Client: The target is a DUF7282 domain-containing protein from Roseobacteraceae.

Target sequence: MAPAVEAVDQDVSNGVVSASKITAGENGWLVVHRTDAEMKPGPVVAYAPIRKGETTDVAAILQEEVASGDMLMLMIHAEAGGMKTGVFEYTLGATEDGPIKPDGKLVMTTITAQ

Starting minibinder: GKEREFFDNLFEDYKRQFLKLKKKYGLKSKKDRRLLKKTLINVIKKESEDFEEKKKEVDSLFQ

Here is the predicted structure of the unmutated complex.
């Protein structure tokens, strides 16, 4: 089963960003990055745990306010680092809990905050 | 064990984030309550001896 993230444009003014469906090959993280029209991943603004398999309705909690019109990228990250601590440790460029890249491509989708 | 610690860490971290959200926004959206509750329940290790205790805790948080 190929990994995937499904999400739609949504109101995030109450601090919640959700994916409607996530398919994951391993336990890991749904991670929400700021992004732009060129789909460049930016800083992390939210994360949520995900389990191996298919999960509907995964909600991540925003760590900062996101305005209507802002673009977000929902992405699958690994639970890397070898210890499987259950603590999200990714910062941009870090080796821990980084994005998965099956076939060399990020597993992600973009949305615009309503 | 290590697996229990893993899920305990996921649960406590998400709960901490949820409590901050609730304090800031009041959690008035029925949709958001459902989504957040479902996500938190999904990180409880189902085979653990404290599964029912944690599930009760989650129910209480979303009352």
């Amino acid at each position: 089963m190929a990994p995937a993230v499904e999400a739609v444009d949504q109101d995030v003014s109450n601090g919640v960003v959700s994916a409607s469906k996530i398919t994951a090959g391993e336990n890991g993280w749904l991670v929400v990055h700021r992004t732009d029209a060129e789909m460049k991943p930016g800083p992390v603004v939210a994360y949520a745990p995900i389990r191996k398999g298919e999960t509907t309705d995964v909600a991540a909690i925003l760590q900062e306010e996101v305005a209507s019109g802002d673009m977000l990228m929902l992405m699958i990250h690994a639970e890397a680092g070898g210890m499987k601590t259950g603590v999200f440790e990714y910062t941009l460029g870090a080796t821990e809990d980084g994005p998965i890249k099956p076939d060399g491509k990020l597993v992600m989708t973009t949305i615009t905050a309503q | 064990g290590k697996e229990r610690e893993f899920f305990d860490n996921l649960f406590e971290d998400y709960k901490r984030q949820f409590l901050k959200l609730k304090k800031k926004y009041g959690l008035k959206s029925k949709k958001d309550r459902r989504l957040l509750k479902k996500t938190l329940i999904n990180v409880i290790k189902k085979e653990s001896e404290d599964f029912e205790e944690k599930k009760k805790e989650v129910d209480s948080l979303f009352q």

Consultant: Every structure and outcome here is a computed prediction, and none comes from a binding measurement.

Client: What happens with D to V at position 32 of the binder?

Consultant: That substitution is predicted to be tolerated, with no real change, so the starting design remains the reference. D32, in the second helix, rests against target V16. Valine keeps that contact and also reaches target N14, which suggests the negative charge is dispensable.

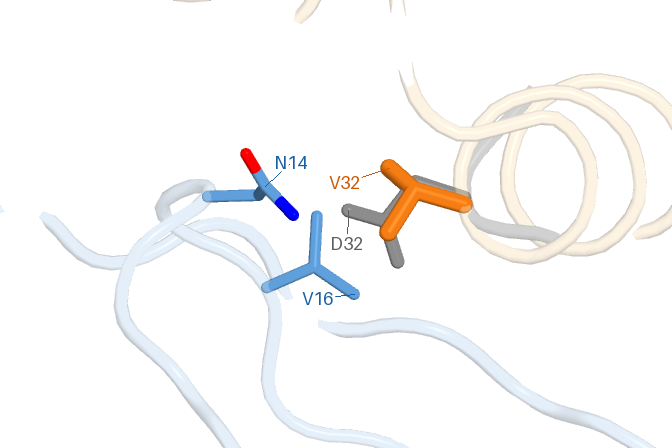
D to V at position 32 beside target N14 and V16, with the old side chain gray, the new one orange and target residues blue. Only one of the repeated predictions is pictured each time, with dashes for its possible hydrogen bonds; the text goes by what most predictions agree on, which may be fewer bonds.

Client: How about Y to P at position 14 with I to E at position 44?

Consultant: The pair is predicted to be severely damaging and is dropped. Y14, in the first helix, lies against target P49 and I61 and hydrogen-bonds to the backbone of A59, while I44 only grazes target R51. The new design cannot be placed reliably on the target. Proline probably disrupts the helix as well as removing the ring, though the glutamate may contribute.

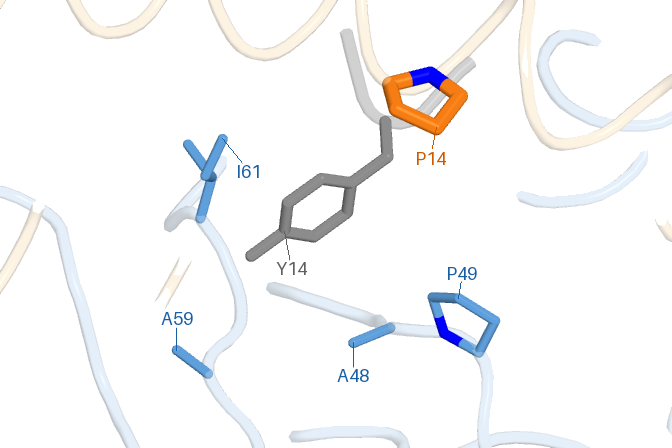
Y to P at position 14, with target A48, P49, A59 and I61.

Client: And R to N at position 34 with N to D at position 42?

Consultant: These are predicted to be neutral, leaving the reference unchanged. Both lie in the second helix, where neither residue at 34 makes lasting target contact. Position 42 trades a backbone hydrogen bond with target R51 for contact with T55, and binder K38 loses a hydrogen bond to target T56, apparently at little net cost.

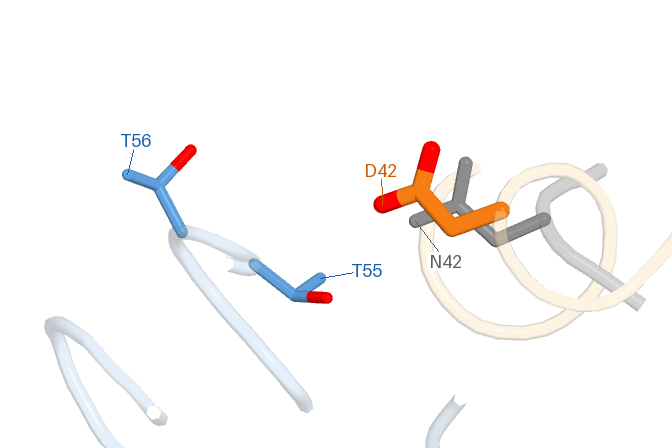
N to D at position 42, with target T55 and T56.

Client: What does L to F at position 36 do?

Consultant: It is predicted to be highly damaging, so leucine stays. From the second helix, L36 packs against target V16 and I61. Phenylalanine keeps both and adds A59, while binder D32 shifts from target V16 to a hydrogen bond with N14. The rigid ring may be too bulky for this hydrophobic patch, even though it touches more of it.

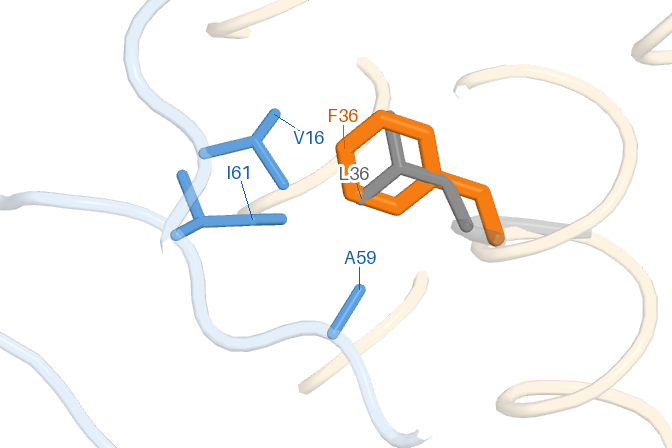
L to F at position 36, with target V16, A59 and I61.

Client: What about D to A at position 13, D to S at position 32 and V to L at position 43?

Consultant: The set is predicted to be tolerated without gain and is not kept. Alanine gives up the hydrogen bond to target Y47, serine swaps contact with V16 for a hydrogen bond to N14, and leucine sits on P49 as valine does. Binder F6 and N9 also lose contacts with the target loop around G86. The bond from D13 seems expendable, at least in this combination.

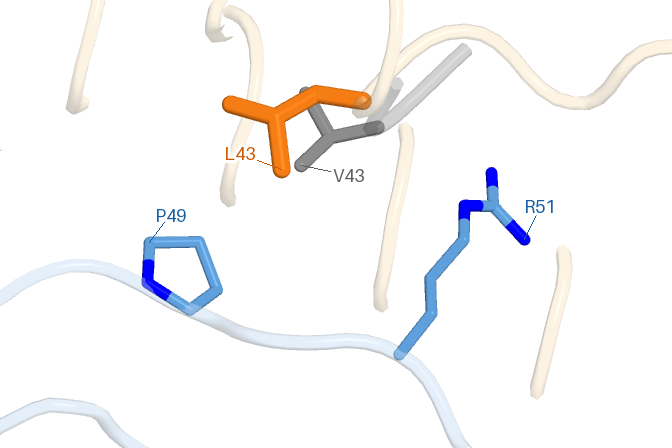
V to L at position 43, with target P49 and R51.

Client: And K to I at position 2?

Consultant: A neutral result is predicted, and the reference stands. K2, at the start of the first helix, only brushes target M83, and isoleucine finds no consistent partner. The position probably lies too far out to matter.

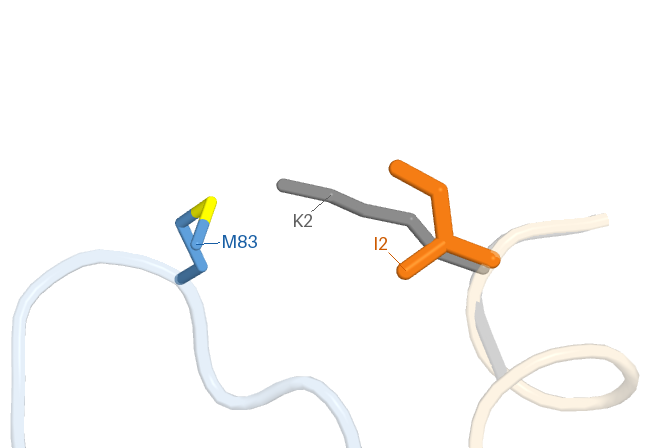
K to I at position 2, with target M83.

Client: How do Y to V at position 25 and S to V at position 29 fare?

Consultant: They are predicted to be tolerated but bring no benefit, so neither is kept. Y25, late in the first helix, covers target N14 and G15, whereas valine scarcely reaches N14. Loop position 29 skims N14 either way. Although binder Q17 and L21 also lose some packing, the ring at 25 appears unnecessary.

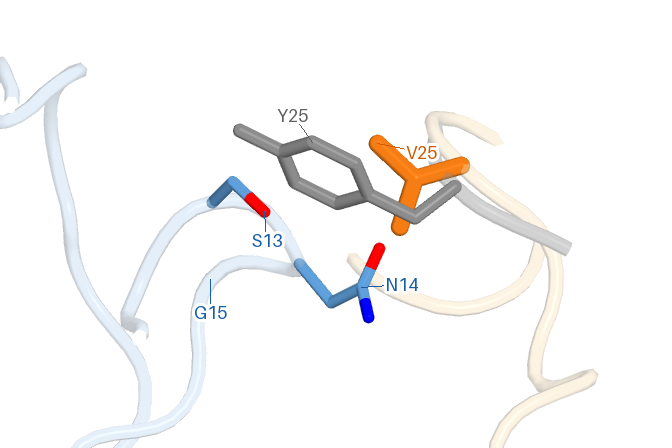
Y to V at position 25, with target S13, N14 and G15.

Client: What of F to Y at position 7 with Y to K at position 25?

Consultant: This design is predicted to be advantageous and becomes the reference. In the first helix, Y7 keeps phenylalanine's packing against target R51 and adds a hydrogen bond to it. K25 replaces the ring's contacts with a hydrogen bond to the backbone of target S13 and a salt bridge to E65. A long, positive side chain plausibly suits that acidic neighbor, but this comparison cannot divide the credit.

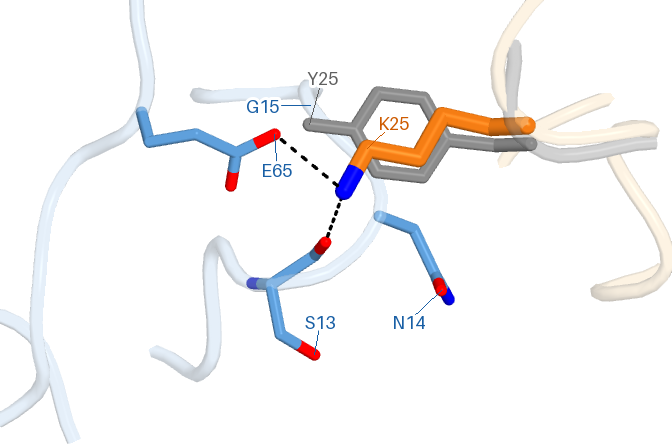
Y to K at position 25, with target S13, N14, G15 and E65.

Client: What about E to K at position 3, D to E at position 13 and K to H at position 24?

Consultant: Together they are predicted to be damaging, and they are set aside. All are in the first helix. Position 3 loses its contact with target M83, position 24 loses a faint one with E65, and E13 preserves the hydrogen bond to Y47. These small changes do not clearly explain the decline.

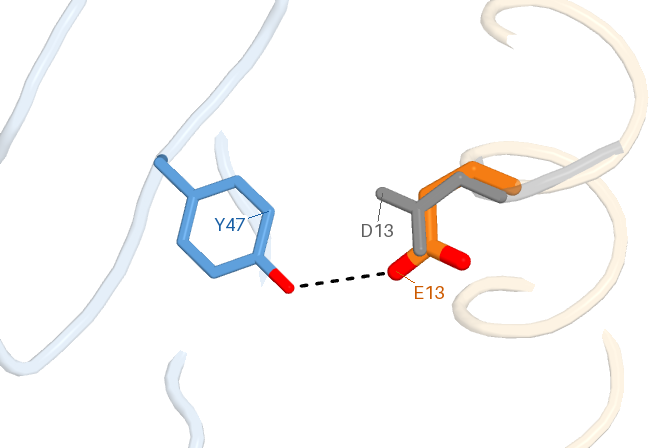
D to E at position 13, with target Y47.

Client: And Y to W at position 14, Q to M at position 17 and L to I at position 36?

Consultant: The prediction is strongly damaging, so the reference holds. Tryptophan spreads over target A48, P49, A59 and I61 but loses tyrosine's hydrogen bond to the A59 backbone. Methionine still touches target Y47, yet lacks glutamine's hydrogen bonds to Y47 and Q63 and its contact with I61. Isoleucine keeps target V16 but also loses I61. Crowding, lost polar bonds and poorer packing could each contribute.

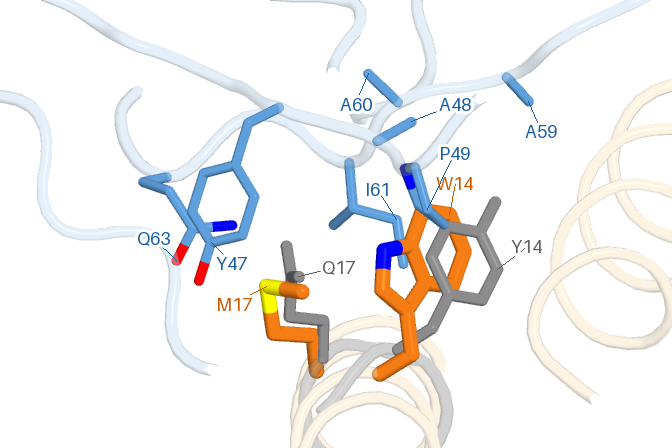
Y to W at position 14 and Q to M at position 17, with target Y47, A48, P49, A59, A60, I61 and Q63.

Client: What happens with L to A at position 10?

Consultant: Alanine is predicted to be advantageous, giving a new reference. L10, in the first helix, contacts target W29, P49 and G86, and alanine retains only P49. However, binder E5 now meets target T85 and binder F6 reaches target N27 and G28, while binder Q17 and L21 lose some packing. The smaller side chain may let the start of the helix settle closer to the target.

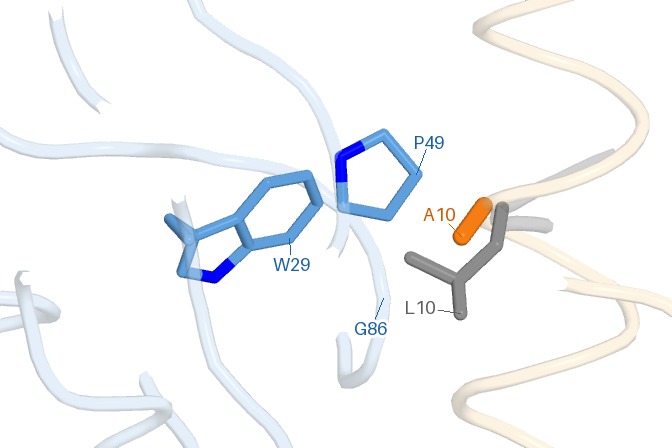
L to A at position 10, with target W29, P49 and G86.

Client: How about E to T at position 5 with F to Y at position 18?

Consultant: Their predicted effect is neutral, and neither is carried forward. Threonine keeps only a trace of glutamate's contact with target T85, and either ring at 18 just grazes target I61. Binder I44 gains a backbone hydrogen bond with target R51. Both substituted sites in the first helix look peripheral.

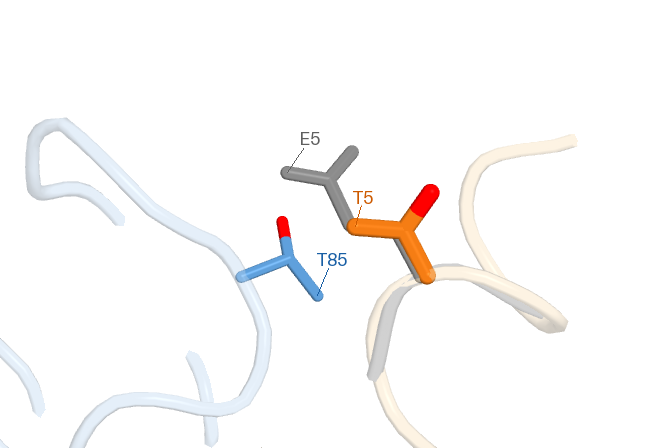
E to T at position 5, with target T85.

Client: What about Y to F at position 7, V to I at position 43 and K to G at position 46?

Consultant: The combination is predicted to be advantageous and takes over as the reference. F7 gives up hydrogen bonds to target N27 and R51 but packs against N27, I50 and R51. I43 stays on target P49 and adds a backbone hydrogen bond with R51. Glycine removes a positive charge in the binder's loop beside target R51, and binder E3 gains a salt bridge to that arginine. Relief of repulsion is a plausible reason, though no substitution is isolated.

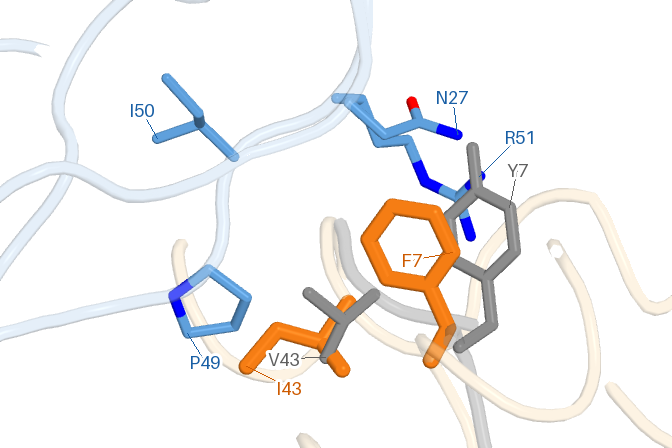
Y to F at position 7 and V to I at position 43, with target N27, P49, I50 and R51.

Client: And L to S at position 21 with D to W at position 32?

Consultant: These are predicted to be damaging and are not adopted. L21, in the first helix, packs on target G15 and I61, while serine makes only glancing contacts. Tryptophan extends from target V16 across D11, V12, S13 and N14. That broader contact may fail to repay the lost leucine, or its bulk may itself be a problem.

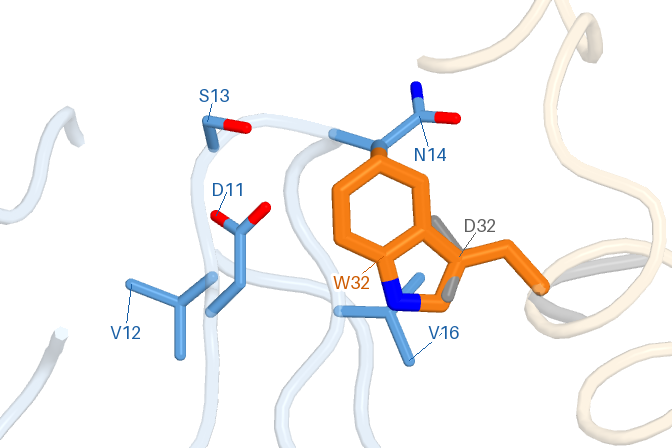
D to W at position 32, with target D11, V12, S13, N14 and V16.

Client: What do E to S at position 3, L to T at position 21 and L to I at position 36 do?

Consultant: A damaging effect is predicted, so the reference is retained. Serine keeps the hydrogen bond to target N27 but loses the salt bridge to R51. Threonine holds target I61 but not G15, and isoleucine again falls short of I61. Binder K38 also loses its bond to the target's T56 backbone. The shorter reach of all three side chains may be responsible.

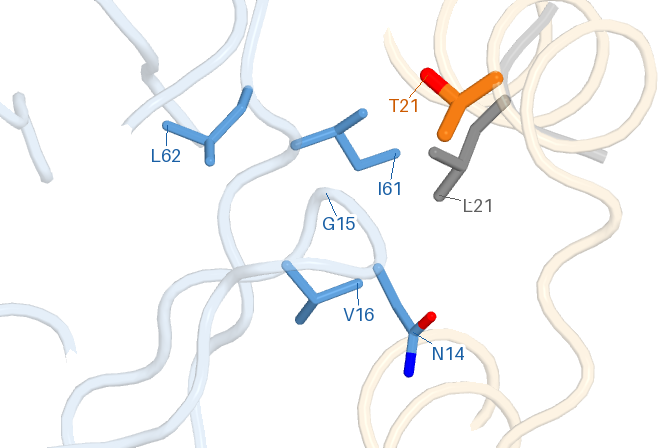
L to T at position 21, with target N14, G15, V16, I61 and L62.

Client: How about K to V at position 2 with Y to F at position 14?

Consultant: Both together are predicted to be tolerated, with no gain, and the reference stays. Position 2 only brushes target T85 either way. F14 keeps the packing on target A48 and I61 without the hydrogen bond to A59, which binder T39 now packs against. The ring's fit seems to matter more than its hydroxyl.

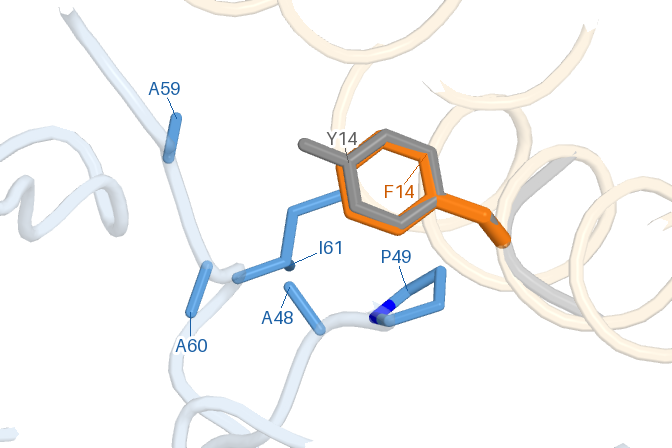
Y to F at position 14, with target A48, P49, A59, A60 and I61.

Client: Which design is best overall?

Consultant: The one carrying L to A at position 10, Y to K at position 25, V to I at position 43 and K to G at position 46, with position 7 back to F. It is predicted to be far better than the start, with a confidently modelled interface.

Final sequence: GKEREFFDNAFEDYKRQFLKLKKKKGLKSKKDRRLLKKTLINIIKGESEDFEEKKKEVDSLFQ

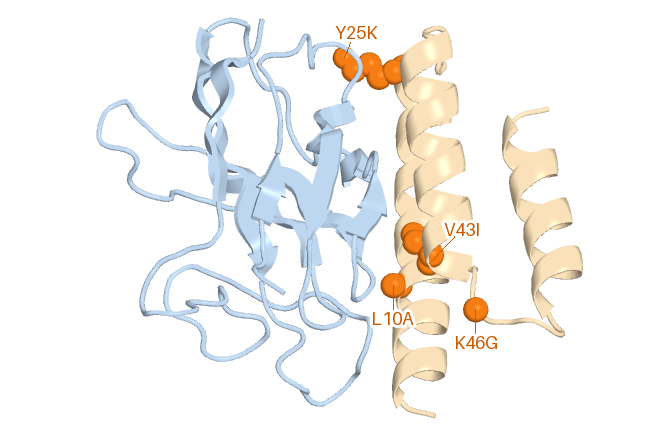
The final complex, with the target pale blue, the binder pale orange and side chains that differ from the start as orange spheres.

Client: What does this target want from a binder?

Consultant: The predictions favor well-fitted nonpolar side chains around target V16, P49 and I61: leucine at binder positions 21 and 36, tyrosine or phenylalanine at 14, alanine at 10 and a branched hydrophobic residue at 43. Aromatic F6 and F7 cover the target surface around W29 and R51.

Around that core, the favored design has glutamine at 17 bonding to target Y47 and Q63, lysine at 25 facing E65, and glutamate at 3 facing R51, with no positive charge at 46. Binder K38 and T39 bond to the target backbone at T56 and A59. Much of this evidence comes from combined substitutions, so individual contributions remain uncertain. Positions 2, 5, 18, 29 and 34 appear permissive, as does 32 for small residues.

The clearest things to avoid are phenylalanine at 36 and the bulk of leucine at 10. Proline or tryptophan at 14, small polar residues at 21 and isoleucine at 36 are also suspect, since they appear only in designs predicted to be damaging.